The target is a DUF2017 family protein from Gryllotalpicola: MARIKTTRDGRVSAEFDTVERDMLAQLTNELIDLLTQTDAGPDVAADPSLPRDPALERLLPDAYRDDAESAAEFRRFTEDDLVALKTGNALALARAAAASGAIVLEESEVLPWLRTITDLRLALATRLGIETDDDEGSDAPELASAKAAYWWLGELQERLIRAL

The starting binder is an antibody Fv: VH: QVQLVQSGAEVKKPGASVKVSCKASGYTFTDNLMHWVRQAPGQGLEWMGYIDPEDGETKYNEKFRGKATMTSDTSASTAYMELSSLRSDDTAVYYCARGGFGRFDFDYWGQGTTVTVSS VL: DIVMTQSPSTLSASVGDRVTITCKASQDKPVLLAWYQQKPGKAPKLLISDSSILQSGVPSRFSGSGSGTEFTLTISSLQPDDFATYFCQQIRRMIYTFGQGTKLEIK

Structure prediction before any mutation:
């Protein structure tokens, strides 16, 4: 498991091995592709009546778009703004995947990582059929890596929260 | 079917102690922190502390340090919280709550145990 | 330690109204923030994790937002089932602090 520590000056140190870095790079790239709909055909992206990836419904909930009585405050974030925010957070974690050795983060720099881990876990949970933390998810052999990643990300999230 | 079932209501005199139990089922007891939360009559929620059933690690809200003692019995999947030197202002409902995996917010709660301290 | 102050303490509203409950942190430090609903005589129920993540089974009319020192819970169109007391909770350094609560009453 990744080495996560609180430094003496209150920052957070993180160190990943090569396998963990490769997995983070793959997961963050897949999340960014999903959020920007890079893998969806142009017809799906252009036609809101066509079904989109179920993971996107969990990552980009309709409440921001469907409230006709919402004040301007609720309409400040469009789906595009939310995608940009989540993509920016994911890039912060992807930079960790590119680093060798320990990465030292200010406290505020931990939050983008935690947010990305949550997004990754939501996307994986959708694929695995996990609705609550106590669902075991699919036992399909082709999903074994996704299931392992889901639990590993949960452990990483716990270590980061404990260090913050 | 995660479930947390707490022991029944208690009536105590000042100076006594009380031990509230919280029996967990439907999940692996050692996988999650168990928290205790107090709610005095007509008041809000106060976090008291947690125990990690895996290794027995505890962390207490400073307000309750020396007042509350949290333990667990992994063979019984049960967490305990003991209050010592009871006073009338310890009268409250006491909840156990499970820390959610990965996020540590409280995803399942016991039904609450009313502790009444009166002379 | 970070103190969480909710406002308003009591809110009267009608079915169909849009309401916003605010939770303000005493310090500008990174925190994790959750929202809970509690009905009389019942244990609290988790609604929202990490400021904005809606829990499974929670209606989509609930939403959360915020960062820094100010966080909001919004109910876009109140239903009869939504009249309850709402608490925010912050998590930092494995210390948990609840706001004092907001009671949402029928007008």
């Amino acid at each position: 498991m990744a080495r996560i520590k609180t430094t003496r000056d209150g920052r957070v140190s993180a160190e990943f091995d090569t396998v963990e870095r490769d997995m983070l790079a793959q997961l963050t790239n897949e999340l960014i592709d999903l959020l920007t709909q890079t893998d969806a055909g142009p017809d799906v992206a252009a036609d809101p009546s066509l079904p989109r990836d179920p993971a996107l419904e969990r990552l980009l909930p309709d409440a921001y778009r469907d409230d006709a009585e919402s004040a301007a405050e609720f309409r400040r974030f469009t789906e595009d703004d939310l995608v940009a925010l989540k993509t920016g957070n994911a890039l912060a974690l992807a930079r960790a995947a590119a680093a060798s050795g320990a990465i030292v983060l200010e406290e505020s720099e931990v939050l983008p990582w935690l947010r990305t881990i949550t997004d990754l876990r939501l996307a994986l949970a959708t694929r695995l059929g996990i609705e609550t933390d106590d669902d075991e998810g699919s036992d399909a052999p082709e999903l074994a890596s996704a299931k392992a990643a889901y639990w590993w990300l949960g452990e990483l999230q716990e270590r980061l929260i404990r260090a913050l | 079917q995660v479930q947390l079932v707490q022991s029944g209501a208690e009536v105590k005199k000042p100076g006594a102690s009380v031990k509230v139990s919280c029996k967990a089922s439907g999940y692996t007891f050692t996988d999650n922190l168990m928290h205790w939360v107090r709610q005095a009559p007509g008041q809000g929620l106060e976090w008291m502390g947690y125990i990690d059933p895996e290794d027995g690690e505890t962390k207490y809200n400073e307000k309750f340090r020396g007042k509350a003692t949290m333990t667990s019995d992994t063979s019984a999947s049960t967490a305990y919280m003991e209050l010592s030197s009871l006073r009338s202002d310890d009268t409250a409902v006491y909840y156990c709550a499970r820390g959610g995996f990965g996020r540590f917010d409280f995803d399942y709660w016991g039904q609450g145990t009313t502790v009444t301290v009166s002379s | 330690d970070i103190v969480m102050t909710q406002s308003p303490s009591t809110l009267s509203a009608s079915v169909g109204d849009r309401v916003t409950i605010t939770c303000k942190a005493s310090q500008d430090k990174p925190v994790l923030l959750a929202w809970y609903q509690q009905k009389p005589g019942k244990a609290p129920k988790l609604l929202i994790s990490d400021s904005s993540i809606l829990q499974s089974g929670v209606p989509s009319r609930f939403s959360g937002s915020g960062s820094g020192t100010e966080f909001t819970l919004t109910i876009s169109s109140l239903q009869p089932d939504d009249f309850a007391t709402y608490f925010c909770q912050q998590i930092r350094r494995m210390i948990y602090t609840f706001g004092q609560g907001t009671k949402l009453e029928i007008k």

Binder residues carry the prefix H: for the heavy chain or L: for the light chain, and target residues have no prefix. Numbering runs sequentially along each chain and follows no antibody scheme.

The site is mostly helical. One stretch presents Glu107, Leu111, Leu114 and Arg115 to the light chain. Another runs from Trp151 through Ile161 and Arg162, ending just before the terminal Leu164, and meets both chains. An acidic loop bearing Asp133 and Asp134 lies beside the heavy chain. All structures and outcomes here are computer predictions of binding, with nothing measured at the bench. Each trial is compared with the parent sequence, meaning the best design up to that point.

What happens on changing L:Leu32 to Trp? The variant ranks far worse. In the parent sequence, this CDR-L1 leucine rests against Leu114 and Ile161, touching hydrophobic residues from both helical stretches. With tryptophan, the model cannot place the antibody reliably, so there are no new contacts to read. The likely explanation is that the indole ring is too large for a space that suits leucine.

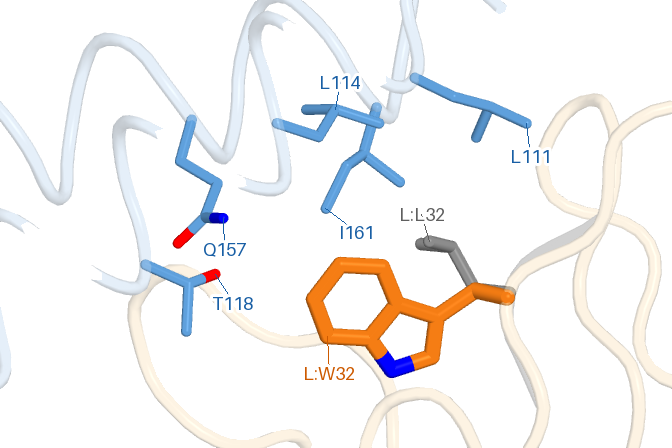
L:Leu32 to Trp, with the old side chain in gray, the new one in orange, and target residues including Leu111, Leu114 and Ile161 in blue. Here and below, any dashes link polar atoms that lie close in one sampled model; the text goes by what most predictions agree on, which may be fewer bonds.

How does H:Asp52 to Glu fare? It comes out ahead and becomes the parent sequence. Both acids form a salt bridge from CDR-H2 to Arg162, but glutamate is one methylene longer and may meet the arginine at a more comfortable distance. Elsewhere, H:Glu57 gives up its own bridge to Arg162, and H:Phe101 gains contact with Asp133.

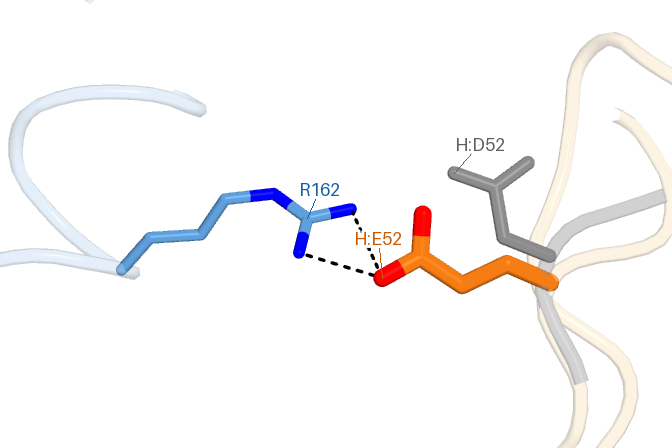
H:Asp52 to Glu beside the target's Arg162.

What about L:Met94 to Glu, in CDR-L3? The predicted effect is positive, and the mutation is carried forward. Methionine only lies against Arg162, whereas glutamate keeps that contact and adds a salt bridge. An arginine offers both a hydrocarbon stem and a charged tip, and glutamate can plausibly use both.

The surroundings shift too. L:Leu32 picks up contact with Leu114, L:Ile91 meets Ile161, and L:Arg93 hydrogen bonds to the backbone of Gly10, while H:Phe101 loses its contacts with Asp133 and Glu158.

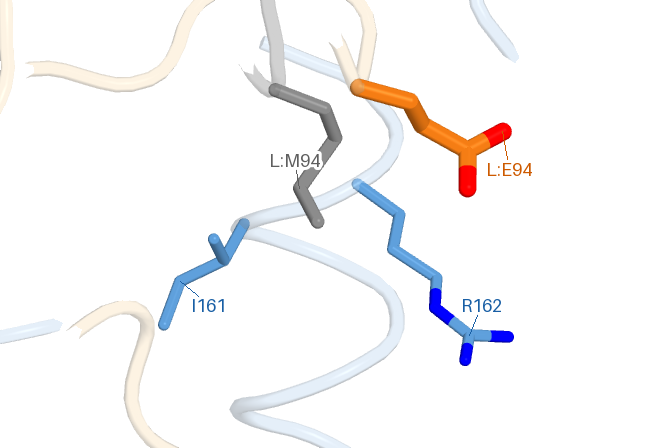
L:Met94 to Glu with the target's Ile161 and Arg162.

What does H:Glu52 to Asn do? It ranks worse, so glutamate stays. The salt bridge to Arg162 gives way to a glancing contact, and H:Phe104 comes away from Ile161. Asparagine is both shorter and neutral. Since the equally short aspartate makes the bridge in the starting design, the missing charge is probably a large part of the cost.

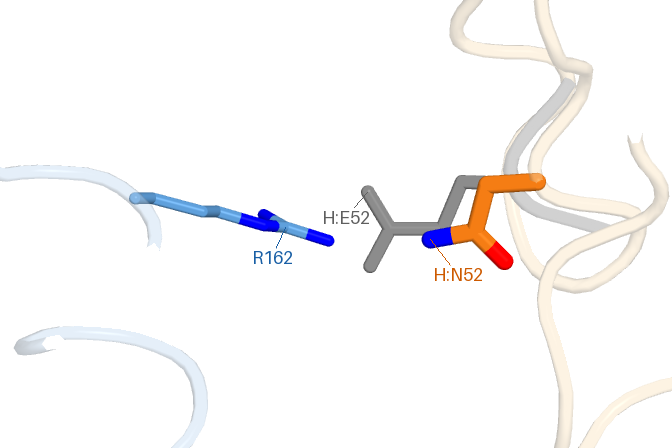
H:Glu52 to Asn next to the target's Arg162.

Over in CDR-L2, where does L:Asp50 to Gln land? Far behind the parent sequence in the prediction. Aspartate forms a salt bridge with Arg115. Glutamine instead makes a backbone hydrogen bond with that residue and another hydrogen bond to Thr118. These neutral interactions apparently cannot stand in for a negative charge beside the arginine.

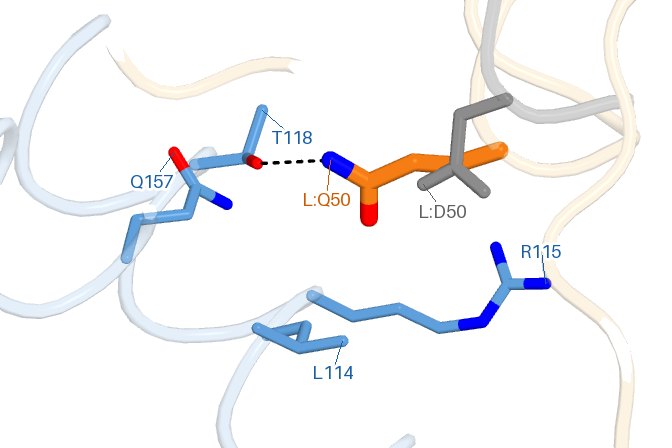
L:Asp50 to Gln among the target's Leu114, Arg115, Thr118 and Gln157.

Does H:Leu33 to Met change the ranking? It stays about level, and the parent sequence keeps leucine. This CDR-H1 residue sits against Arg162, which methionine only grazes. That particular contact seems to contribute little, at least when one hydrophobic side chain replaces another of similar size.

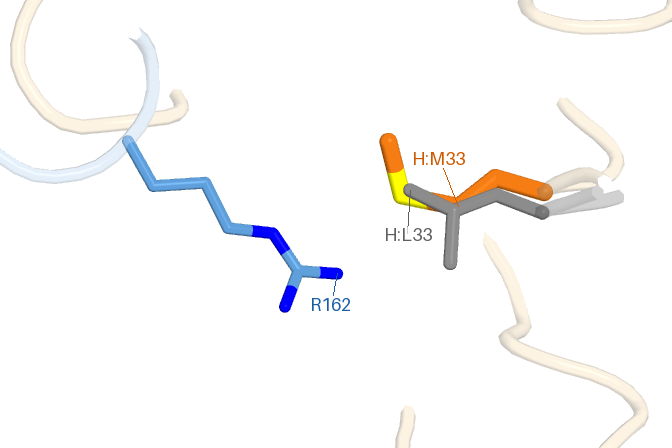
H:Leu33 to Met near the target's Arg162.

What comes of pairing H:Gly100 to Ala with L:Ile91 to Asn? The predicted effect is strongly negative. The CDR-H3 glycine has no consistent target contact, and alanine merely brushes Asp133 and Glu158. In CDR-L3, isoleucine packs against Ile161, while asparagine hardly reaches it. H:Phe104 also loses Ile161, although H:Phe101 gains Glu155 and Glu158.

Stripping hydrophobic cover from Ile161 is one plausible cause, and restricting the heavy-chain loop by replacing its glycine is another. This trial cannot separate them.

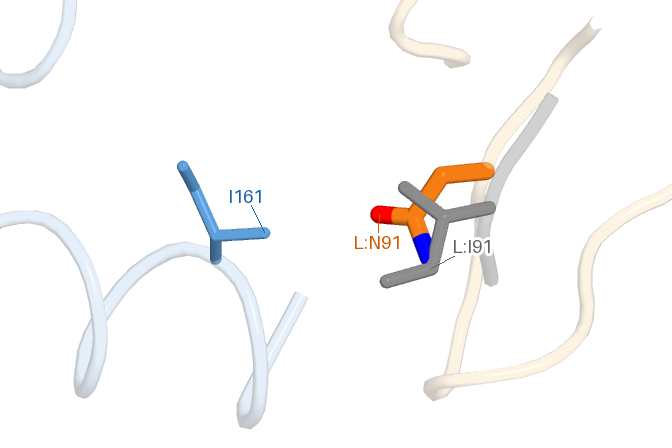
L:Ile91 to Asn beside the target's Ile161.

How about L:Arg93 to Phe? This variant comes out far behind in the prediction. The CDR-L3 arginine forms a salt bridge with Glu107, hydrogen bonds to the backbone of Gly10, and lies against Leu164, with which it also shares a backbone-to-backbone hydrogen bond. The phenylalanine variant yields no trustworthy binding arrangement. An aromatic ring supplies neither the charge nor the side-chain hydrogen bonds, which probably accounts for the drop.

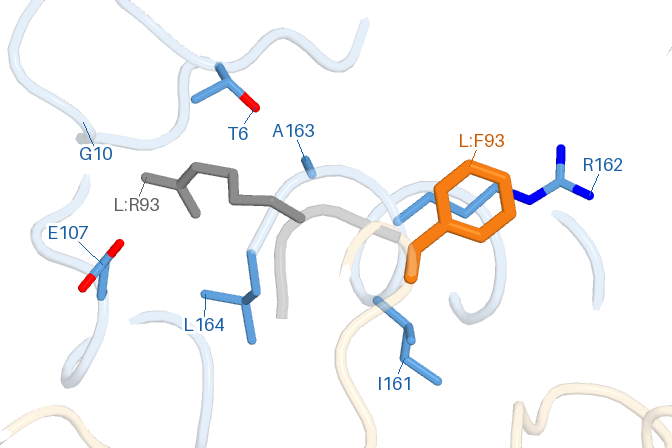
L:Arg93 to Phe, laid onto the earlier design's pose, with target residues including Gly10, Glu107 and Leu164.

What is the effect of H:Arg103 to Tyr, in CDR-H3? It ranks far worse. In the parent sequence, the arginine pairs with Asp133 on the acidic loop. With tyrosine, the placement of the antibody becomes uncertain. Loss of the charge pair is a reasonable suspect, and the rigid ring may also be hard to accommodate.

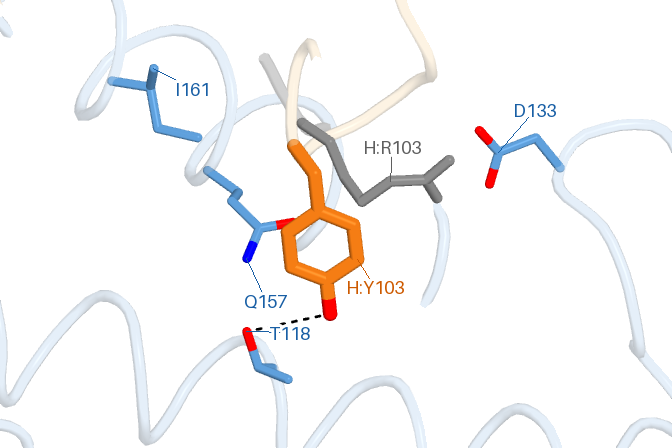
H:Arg103 to Tyr with the target's Thr118, Asp133, Gln157 and Ile161.

And L:Ser51 to Asp? The prediction is essentially unchanged, so serine stays. Serine makes only faint contact with Arg115, whereas aspartate forms a salt bridge to it. H:Tyr50 also gains a hydrogen bond to Arg162, and L:Lys29 a bridge to Glu107. The added contacts do not explain the flat result. Perhaps L:Asp50, next door in CDR-L2, already supplies most of the charge that Arg115 needs.

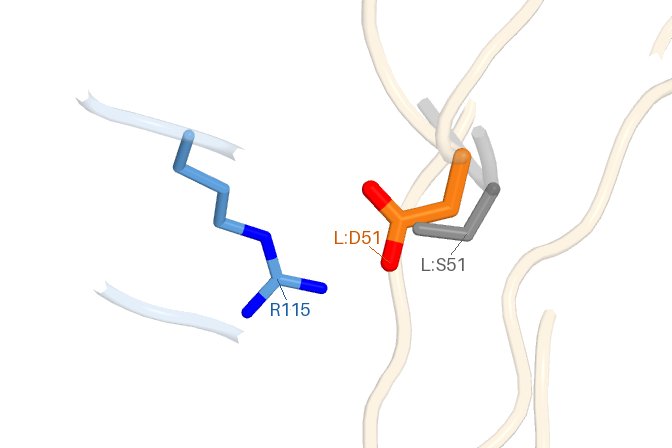
L:Ser51 to Asp next to the target's Arg115.

How do H:Phe104 to Gly and L:Ile91 to Ser perform together? The pair ranks far worse. Both original side chains, one from each CDR3 loop, press against Ile161. Afterward, glycine scarcely touches it and serine has no lasting target contact. H:Phe101 loses Trp151 and gains Glu158, and new hydrogen bonds link H:Tyr50 to Arg162 and the H:Gly102 backbone to Glu158. Removing both hydrophobic partners probably leaves Ile161 poorly covered, though each mutation's share is unknown.

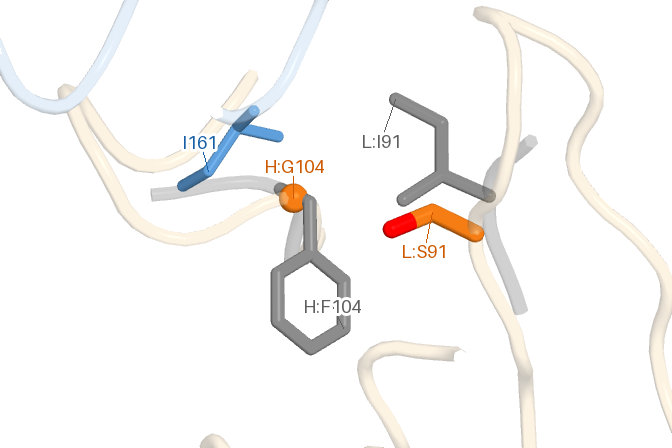
H:Phe104 to Gly and L:Ile91 to Ser around the target's Ile161.

What if H:Glu52 to Asp is combined with H:Gly100 to Ala? The predicted effect is negative. The shorter acid now only skims Arg162, and L:Glu94 loses its salt bridge to that arginine as well. Alanine again brushes Asp133 and Glu158, while H:Phe101 and the H:Gly102 backbone gain contacts with Glu158. The result agrees with the earlier preference for glutamate at H:52, but the alanine may contribute too.

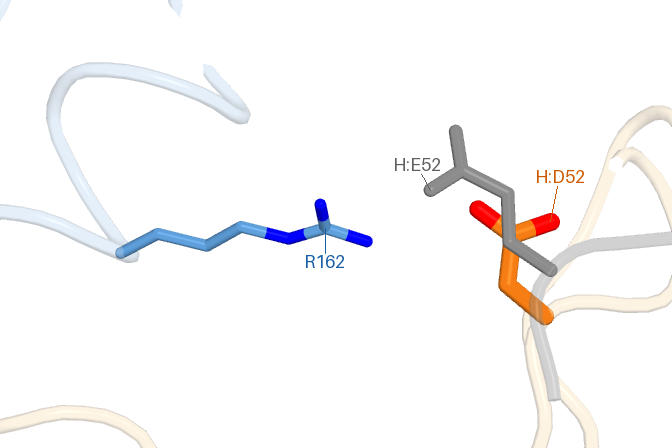
H:Glu52 to Asp beside the target's Arg162.

Where does H:Arg103 to Ile leave the design? It comes out behind in the prediction. Isoleucine trades the Asp133 salt bridge for packing against Gln157 and Ile161. Meanwhile, L:Ile91 loses Ile161 and L:Leu32 loses Leu114. H:Phe101 gains contact with Asp133, Glu155 and Glu158, and H:Asp107 no longer sits close to the like-charged Asp133. Those gains seem too small to repay the lost bridge and light-chain packing.

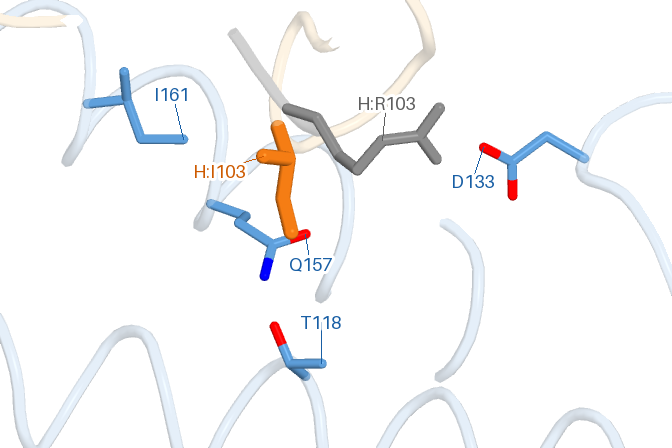
H:Arg103 to Ile among the target's Thr118, Asp133, Gln157 and Ile161.

How does H:Arg103 to Leu compare? It ranks far worse than the parent sequence. Leucine also gives up the Asp133 bridge, and makes only marginal contact with Thr118, Gln157 and Ile161. L:Ile91 again loses Ile161, while H:Phe101 gains packing and a backbone hydrogen bond with Asp133.

Tyrosine, isoleucine and leucine all lack the positive charge, which points to it as the common factor. Isoleucine may suffer least because it finds some firm packing in return.

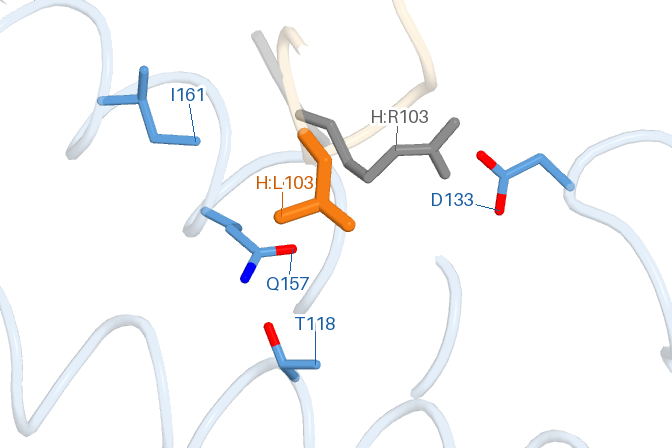
H:Arg103 to Leu with the target's Thr118, Asp133, Gln157 and Ile161.

What follows from H:Phe101 to His, also in CDR-H3? The predicted effect is negative. Phenylalanine lies against Arg121, Trp151 and Gly154, and histidine keeps the latter two but loses Arg121. A glycine in a helix leaves a shallow surface where a ring can settle, and the smaller, more polar imidazole probably covers it less well.

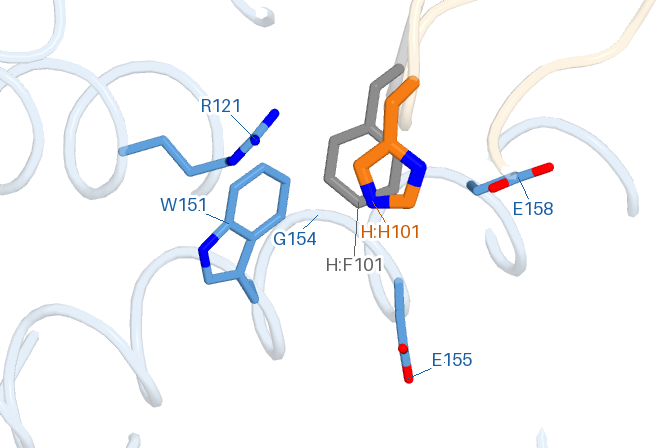
H:Phe101 to His with target residues including Arg121, Trp151 and Gly154.

What happens when H:Asp31 to Arg is paired with H:Phe104 to Gly? The combination ranks better, and both mutations enter the parent sequence. The CDR-H1 aspartate has no stable target contact, whereas arginine forms a salt bridge with Glu136 and lies against Trp151. Glycine at H:104 gives up most of the contact with Ile161. Elsewhere, H:Phe101 and the H:Gly102 backbone engage Glu158, and L:Lys29 bridges to Glu107. L:Ile91 loses Ile161, and L:Glu94 loses its bridge to Arg162 while still touching it.

Replacing an acid with a base beside an acidic loop is an appealing explanation, but neither mutation is tested alone. The result does show that glycine at H:104 can be tolerated in this combination, in contrast to its pairing with serine at L:91.

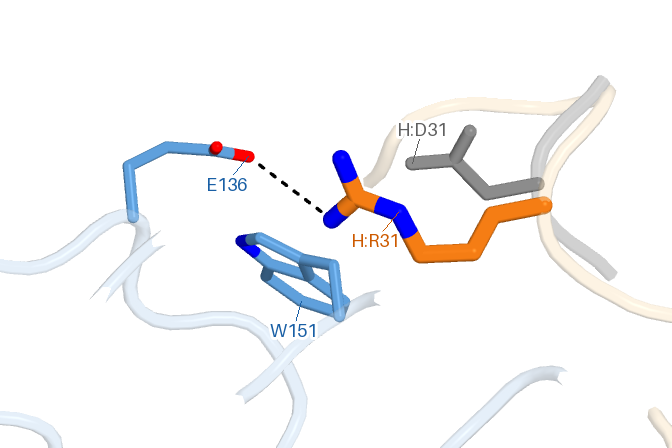
H:Asp31 to Arg beside the target's Glu136 and Trp151.

That variant is the best design overall and ranks far better than the start, with a confidently predicted interface. It carries H:Asp31 to Arg, H:Asp52 to Glu, H:Phe104 to Gly and L:Met94 to Glu.

Its sequence is: VH: QVQLVQSGAEVKKPGASVKVSCKASGYTFTRNLMHWVRQAPGQGLEWMGYIEPEDGETKYNEKFRGKATMTSDTSASTAYMELSSLRSDDTAVYYCARGGFGRGDFDYWGQGTTVTVSS VL: DIVMTQSPSTLSASVGDRVTITCKASQDKPVLLAWYQQKPGKAPKLLISDSSILQSGVPSRFSGSGSGTEFTLTISSLQPDDFATYFCQQIRREIYTFGQGTKLEIK

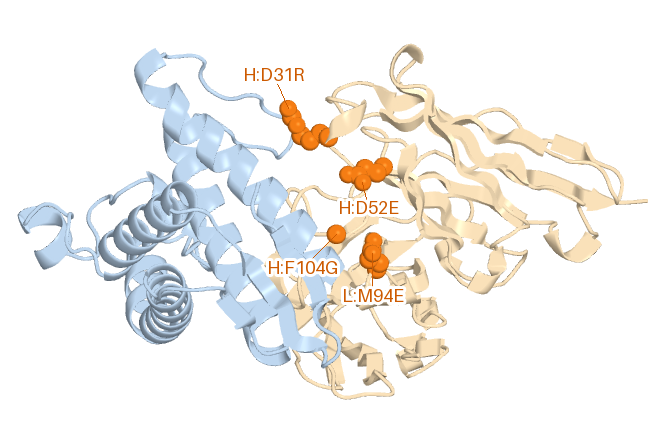
The whole final complex, with the target in pale blue, the binder in pale orange, and side chains that differ from the start as orange spheres.

Against this target, the predictions favor charges matched patch by patch. The acidic loop takes arginines, with H:Arg103 at Asp133, H:Arg98 at Asp134 and H:Arg31 at Glu136, though only H:103 is tested on its own. Glu107 likewise draws L:Lys29, L:Arg92 and L:Arg93, the last of which also holds Leu164. The target's Arg115 and Arg162 call for acids: aspartate at L:50 for the former, and glutamates at H:52 and L:94 for the latter.

Between the charged patches, the predictions favor hydrophobic side chains that fit, namely phenylalanine at H:101 over Trp151 and Gly154, and leucine at L:32 against Leu114 and Ile161. Keeping isoleucine at L:91 and glycine at H:100 looks prudent, although that evidence comes only from paired mutations. The changes to avoid are a bulky ring at L:32, histidine at H:101, and neutral replacements at L:50, L:93, H:52 or H:103. A second acid beside Arg115 brings no predicted gain, so an extra salt bridge is not enough on its own to make a design rank better.